# An antibody Fv against a Sphingomonas DUF6894 family protein

The target, a DUF6894 family protein from Sphingomonas: MSRYYFHREGAGDTSDPAGAELPDDGAVREWAKREALILGIEQIRQQGRLVLGSRVTVTDEDGAEVARVCVGDAIEVHE

The starting Fv, numbered sequentially along each chain rather than by an antibody scheme: VH: EVQLVESGGGLVQPGGSLRLSCAASGFTSRFYIIHWVRQAPGKGLEWVASIFSYGYPTSYADSVKGRFTISADTSKNTAYLQMNSLRAEDTAVYYCARDLLKNDGGIIYLLNAFDYWGQGTLVTVSS VL: DIQMTQSPSSLSASVGDRVTITCRASQSIDDKLAWYQQKPGKAPKLLIYSTDTLESGVPSRFSGSRSGTDFTLTISSLQPEDFATYYCQQGLTLPLTFGQGTKVEIK

Co-folded model of the target and the binder:
Amino acid sequence: MSRYYFHREGAGDTSDPAGAELPDDGAVREWAKREALILGIEQIRQQGRLVLGSRVTVTDEDGAEVARVCVGDAIEVHE
Amino acid sequence: EVQLVESGGGLVQPGGSLRLSCAASGFTSRFYIIHWVRQAPGKGLEWVASIFSYGYPTSYADSVKGRFTISADTSKNTAYLQMNSLRAEDTAVYYCARDLLKNDGGIIYLLNAFDYWGQGTLVTVSS
Amino acid sequence: DIQMTQSPSSLSASVGDRVTITCRASQSIDDKLAWYQQKPGKAPKLLIYSTDTLESGVPSRFSGSRSGTDFTLTISSLQPEDFATYYCQQGLTLPLTFGQGTKVEIK
């Protein structure tokens, strides 16, 4: 179990101050994909549009980037 | 080809329940929005409910809140409308329809217009 | 809720006529107005979205326009296949709402 932070970037940046404790890289990747999906849905609901290039960037406790998931890939919209 | 197929309509008594299905096929994206729109015999169109393909958010017309529940099974590309506490005024043909989304330069715009419709399924609420 | 008031409720016309149907929104809806055609026993078919953009495969005799909260569907030269009921629909806010319909009948 380690703590990871899931930051929103690309269309107005929001840092994740709390993070989540997750057991392995697979759990981190799945959590990041879920957060990117939520980000895309919130953009549509709040603004009537979503920016496919928005992303969730994951850092560890040392601030090193360990994963990155684009909204477009998370919602499986291509082109 | 894009297709929407409704099923589950029928005759039911007031206070009864019915579940409608909307099976989607031919979609090129897993992100889409399904609406239910109904039309009472000889009447106009009334929006009922909507759901995003990933299962949320959901929205409902005031006339059905608390009685109807929309849901989705993303793995089957199917949306459902659970209708409880049915009333005579719920008698209608129920259509499912897809919201029009437009990708322009990497931005997806929600247009709130219905580019594809199913054939409709009749729900009759009568004692 | 945004009410959509459509006029006329019905009209009779001959093939070749210019037909105009009007839809008024109870408040501003920007350009978020769609038009549908429905024939008996069939689902509605999208003709126009965003006030004046024709859906793919819709003949160019159909056009849409706007003046403030008044929206107009025009059929420049009515064809036999155009006898149907037409609905407008606002797409700005939930609940999405429709006009009551305009039946176009053969004279």

All structures and binding effects here are computed predictions, not measurements.

## CDR-H3, CDR-H1 and the target's C-terminal tail

One would expect the first mutant, heavy-chain N to R at position 103, to bind more tightly than the starting design. The asparagine in this CDR-H3 position rests against target E79. Arginine keeps that contact, forms a salt bridge with the glutamate and also reaches target L52. A long side chain with a positive tip plausibly suits a site where an acid lies near a hydrophobic residue. Heavy-chain S29 also gains a hydrogen bond to the backbone of target E76. This mutant becomes the incumbent, the design against which new mutants are judged.

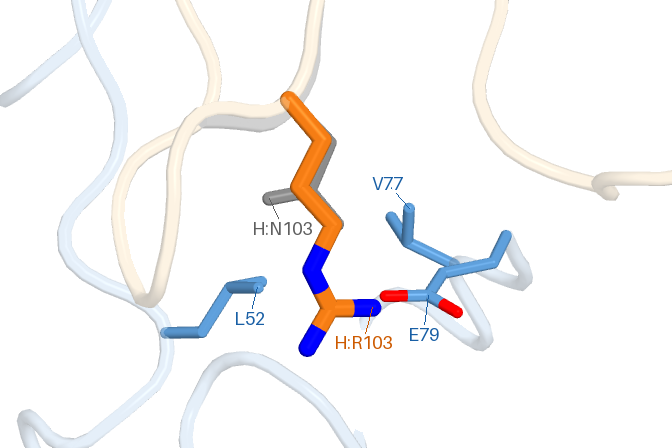
Heavy-chain N to R at position 103, with the old side chain in gray, the new one in orange, and target L52, V77 and E79 in blue. Throughout, dashed lines are the polar contacts of just the one model drawn; the discussion ignores those that don't recur across predictions.

Next comes heavy-chain F to V at position 31, in CDR-H1, and predicted affinity is maintained. The phenylalanine packs against target I44, I75 and V77. Valine keeps I75 and V77 and exchanges I44 for L50, while heavy-chain P57 picks up I44. Heavy-chain S29 and R30 lose contacts with target E76, and R103 leaves target L52, at no evident cost. This hydrophobic patch seems not to require an aromatic ring. The incumbent stays.

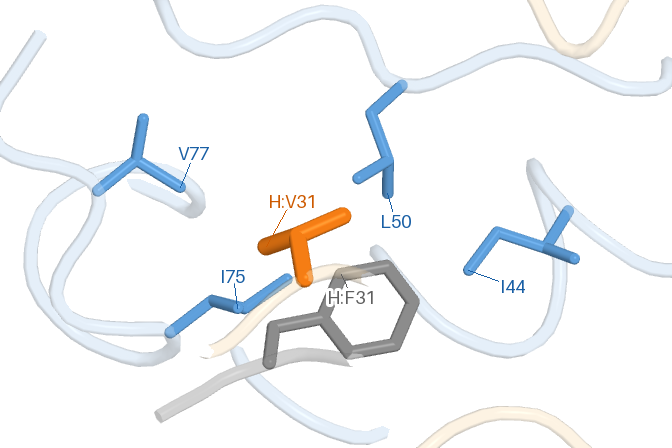
Heavy-chain F to V at position 31, with target I44, L50, I75 and V77.

Heavy-chain I to W at position 107 is worth a look, because it severely impairs predicted binding. The isoleucine lies against target R49, between CDR-H3 residues whose backbones hydrogen-bond to the target. The mutant cannot be placed on the target with confidence, so there are no new contacts to interpret. The bulky indole may disturb this closely fitted stretch, but that is conjecture. I107 is kept.

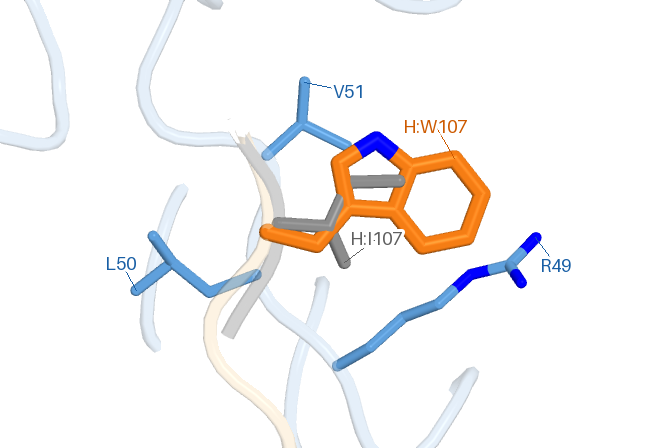
Heavy-chain I to W at position 107, with target R49, L50 and V51.

With heavy-chain I to V at position 108, one would expect tighter binding than the incumbent's. Both residues pair backbone to backbone with target L50 and pack against L50, L52 and V77. The difference appears in CDR-H1, where heavy-chain R30 and F31 gain backbone hydrogen bonds to the backbone of target E76. Valine retains the beta-branching that favors an extended chain, and shedding a methylene group may let the target's tail settle closer. This mutant becomes the incumbent, carrying R103 and V108.

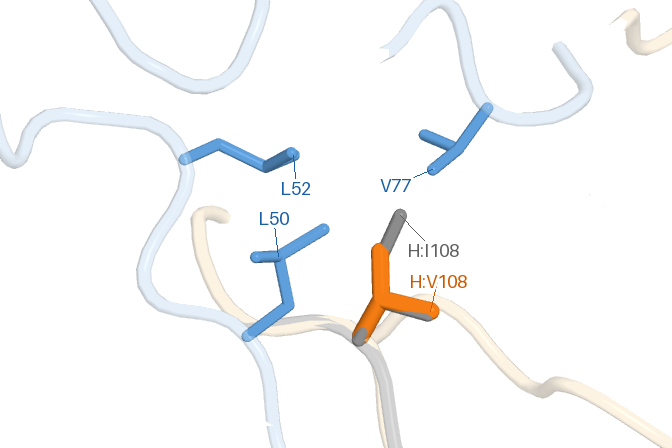
Heavy-chain I to V at position 108, with target L50, L52 and V77.

## CDR-H1 and the CDR-H3 contact with target G48

For heavy-chain S to I at position 29, predicted affinity is much worse. In the incumbent, this serine hydrogen-bonds to the backbone of target E76 and H78 and touches V77. The isoleucine mutant yields no reliable model of the complex. Exposed backbone is well served by a small hydroxyl, so a larger side chain that cannot hydrogen-bond is probably a poor match. The serine stays.

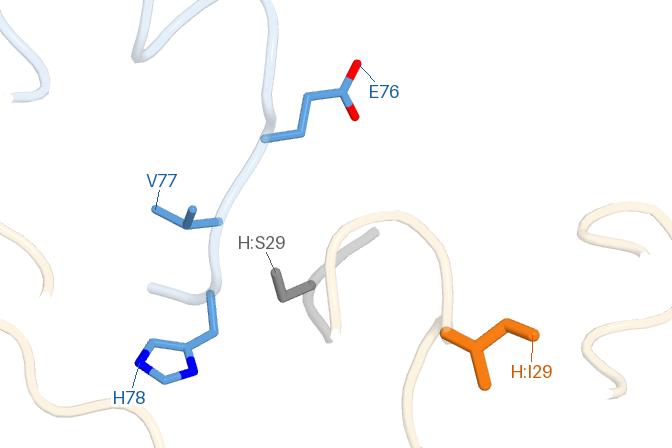
Heavy-chain S to I at position 29, laid onto the earlier design's pose, with target E76, V77 and H78.

Heavy-chain L to F at position 110 merits attention, because it sharply weakens predicted binding. Leucine packs against target I44 and G48 and makes a backbone hydrogen bond with G48. Phenylalanine only grazes these residues, and that bond disappears. Heavy-chain F31 gains target L50, but both F31 and R30 lose their backbone bonds to target E76. Although both side chains are hydrophobic, the rigid ring may fit less easily into the wider interface. The incumbent is unchanged.

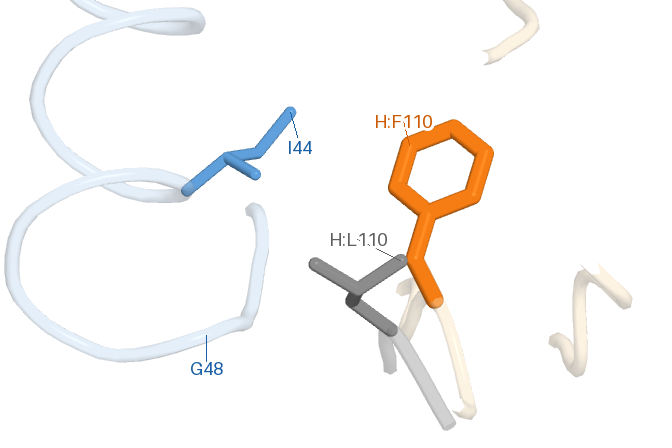
Heavy-chain L to F at position 110, with target I44 and G48.

Combining heavy-chain S to I at position 29 with L to F at position 110, one would expect far weaker binding than the incumbent's. I29 finds no lasting contact with the target. Here F110 does retain leucine's packing and backbone bond, so the ring can reach the site. However, heavy-chain F31 loses target I44 and I75, and R30 loses its backbone bond to E76. New contacts from heavy-chain F52 to target I75 and P57 to I44 apparently do not compensate. Each mutation is unfavorable alone, and the pair is also set aside.

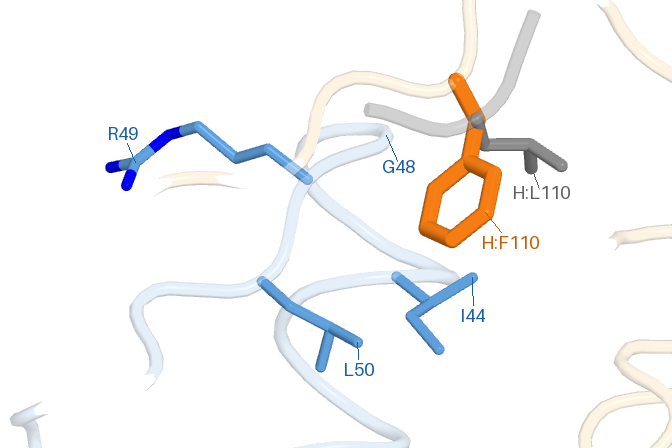
Heavy-chain L to F at position 110 in the double mutant, with target I44, G48, R49 and L50.

## CDR-H2 and the target's helical face

The next mutant pairs heavy-chain F to V at position 31 with Y to Q at position 56, and predicted affinity holds level. V31 keeps target I75 and V77 but gives up I44, which heavy-chain P57 again picks up. In CDR-H2, Q56 packs against target I41 as the tyrosine does, suggesting that this contact needs no ring. The CDR-H1 backbone bonds to target E76 are lost, along with some CDR-H3 packing on L52 and V77, so those bonds alone cannot account for the outcomes. Neither mutation is carried forward.

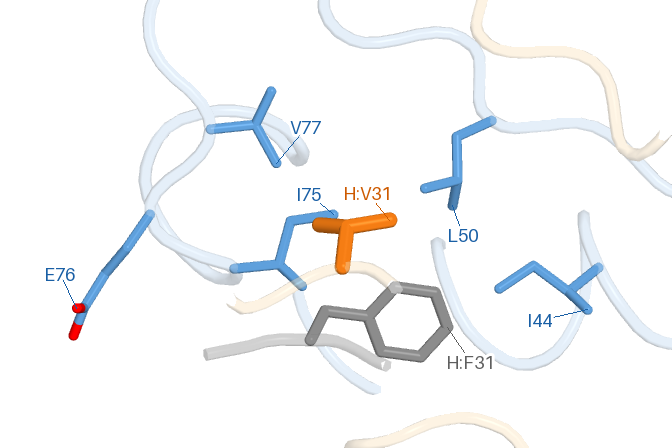
Heavy-chain F to V at position 31 in the double mutant, with target I44, L50, I75, E76 and V77.

Heavy-chain T to I at position 58 is worth examining, because it impairs predicted binding. Neither residue makes steady contact with the target, and the only loss is the backbone bond between heavy-chain F31 and target E76. The contacts explain little here, though removing the hydroxyl might affect the shape of CDR-H2. T58 remains.

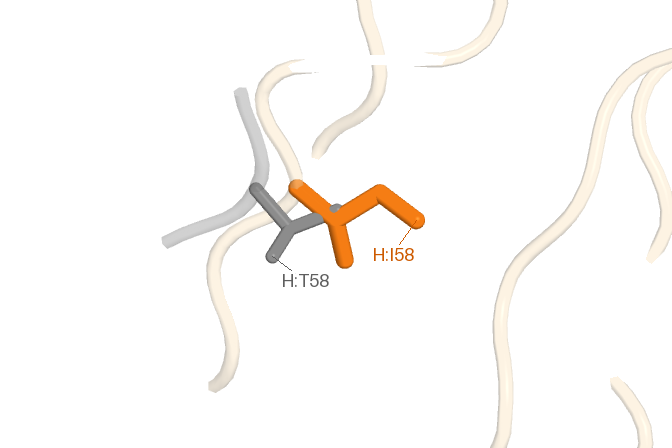
Heavy-chain T to I at position 58, with no target residue close enough to be drawn.

One would expect heavy-chain Y to D at position 54 to bind far more weakly than the incumbent. The tyrosine packs against target L37 and I75 and hydrogen-bonds to the I75 backbone. Aspartate scarcely reaches L37 and loses I75. Heavy-chain Y56 also leaves target I41, and the CDR-H1 backbone bonds to E76 vanish. A short, charged side chain probably can neither cover this hydrophobic surface nor span the distance to the backbone. The tyrosine is kept.

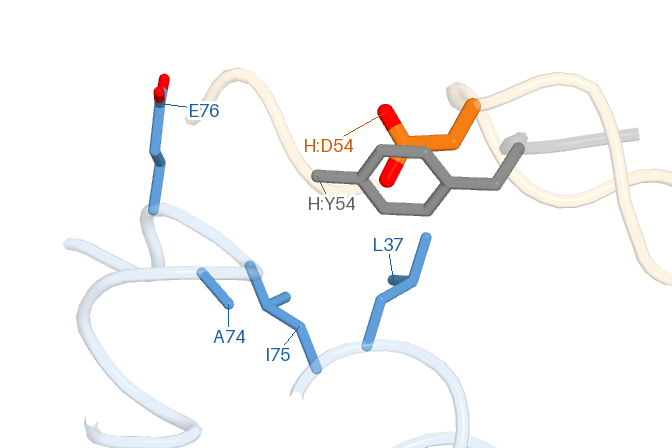
Heavy-chain Y to D at position 54, with target L37, A74, I75 and E76.

## CDR-H3 and the surrounding hydrophobic surface

With heavy-chain G to E at position 106 and L to Y at position 111, predicted affinity improves. E106 makes the same backbone bond to target L52 as the glycine, and neither residue at 111 steadily touches the target. The gains lie elsewhere: heavy-chain F31 packs against target L50, and R103 packs against V77 and hydrogen-bonds to its backbone. Replacing a flexible glycine might steady the loop, or the tyrosine might support it, but the two effects cannot be separated. Both mutations join R103 and V108 in the new incumbent.

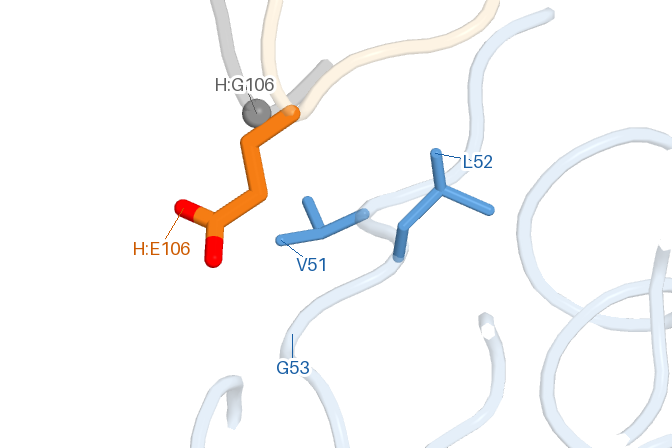
Heavy-chain G to E at position 106 in the double mutant, with target V51, L52 and G53.

Heavy-chain F to D at position 52 with V to I at position 108 deserves a look, because the pair greatly reduces predicted binding. F52 lies across helical target residues I41, I44 and R45, whereas aspartate only brushes I41. Heavy-chain P57 loses I41 and R45 too, and F31 loses target L50. I108 keeps the valine's contacts. Putting a charge against hydrophobic surface looks like the larger problem, but the aspartate is not tested alone, and isoleucine is already the less favored residue at 108. The incumbent stays.

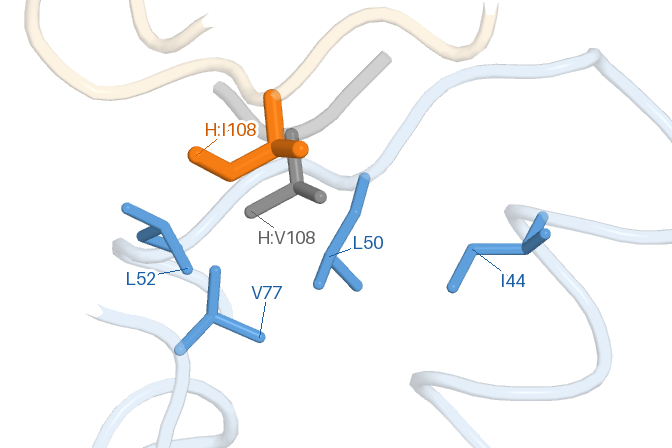
Heavy-chain V to I at position 108 in the double mutant, with target I44, L50, L52 and V77.

For heavy-chain L to K at position 101, one would expect much weaker binding than the incumbent's. The leucine makes only glancing contact with target I44, and lysine has no steady partner. Heavy-chain R30 and F31 lose their backbone bonds to target E76, and F31 loses L50. In exchange, R30 forms a salt bridge with E76, while heavy-chain S29 and Y54 hydrogen-bond to the target backbone. These shifts do not readily explain so large a drop; the leucine may help organize the binding loops. It is retained.

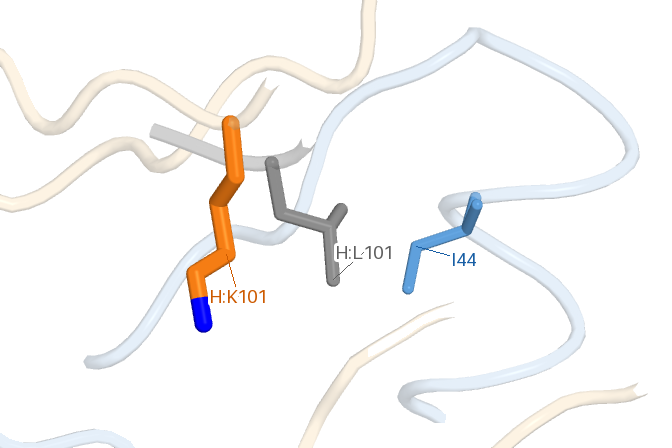
Heavy-chain L to K at position 101, with target I44.

Next is heavy-chain R to W at position 103, and predicted affinity falls steeply. In this incumbent, arginine packs against target L52, V77, H78 and E79 and hydrogen-bonds to the V77 backbone. Tryptophan keeps the packing along the tail but loses L52 and the hydrogen bond. Heavy-chain I107 gains target V51, while F31, Y54 and Y109 lose contacts with target L50, A74 and R49, respectively. Since arginine outperforms both asparagine and tryptophan, the site seems to reward flexible reach and positive charge more than bulk. R103 stays.

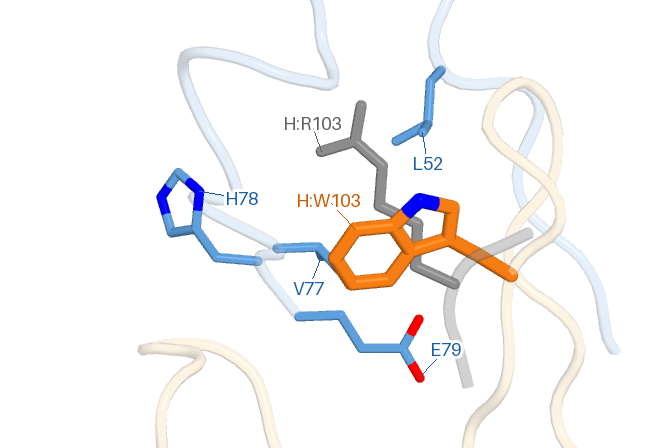
Heavy-chain R to W at position 103, with target L52, V77, H78 and E79.

Heavy-chain E to G at position 106 with V to I at position 108 is worth a look, because restoring these starting residues weakens predicted binding. Both keep their backbone bonds, but I108 no longer packs against target L50. Heavy-chain S29 loses its bond to target H78, and R30 and F31 lose their backbone bonds to E76. Heavy-chain R30 gains a salt bridge with E76, and Y54 regains target I75. The result agrees with the earlier preference for V108, but leaves the separate value of E106 unresolved. The incumbent is retained.

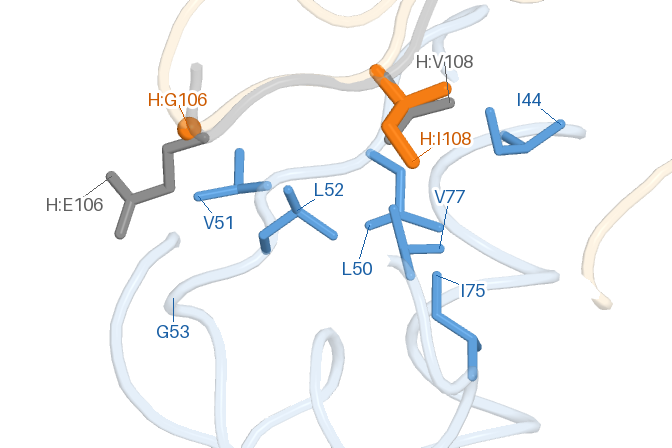
Heavy-chain V to I at position 108 and E to G at position 106, with target I44, L50, V51, L52, G53, I75 and V77.

## The whole interface

The best design overall carries heavy-chain N to R at position 103, G to E at position 106, I to V at position 108 and L to Y at position 111. Its interface is confidently modelled, and it is predicted to bind far better than the starting design.

Its sequence: VH: EVQLVESGGGLVQPGGSLRLSCAASGFTSRFYIIHWVRQAPGKGLEWVASIFSYGYPTSYADSVKGRFTISADTSKNTAYLQMNSLRAEDTAVYYCARDLLKRDGEIVYLYNAFDYWGQGTLVTVSS VL: DIQMTQSPSSLSASVGDRVTITCRASQSIDDKLAWYQQKPGKAPKLLIYSTDTLESGVPSRFSGSRSGTDFTLTISSLQPEDFATYYCQQGLTLPLTFGQGTKVEIK

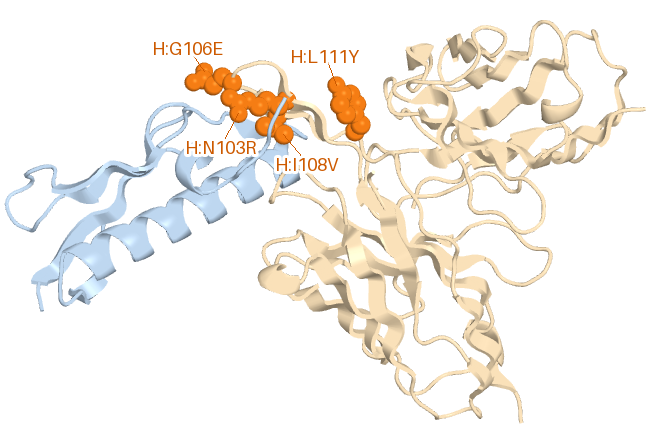
The final complex, with the target in pale blue, the binder in pale orange and the side chains that differ from the start as orange spheres.

The heavy chain supplies the modelled contacts, with none from the light chain. The predictions favor a CDR-H3 whose backbone at 106, 108 and 110 pairs with target L52, L50 and G48. Along this stretch they favor aliphatic side chains: isoleucine at 107, valine at 108 and leucine at 110. Heavy-chain E106 and Y111 are supported only as a pair.

Against the target's tail, the predictions favor arginine at heavy-chain 103 and a small hydrogen-bonding serine at 29. Heavy-chain 31 covers target I75 and V77 with either phenylalanine or valine. Over target L37, I41 and I44, they favor keeping heavy-chain F52 and Y54, with Y54 best supported, while position 56 appears more tolerant.

The predictions argue against large rings at heavy-chain 103, 107 and 110, isoleucine at 29, and aspartate against the hydrophobic helix face. They also favor leaving heavy-chain T58 and L101 in place, even though these residues have little or no contact with the target.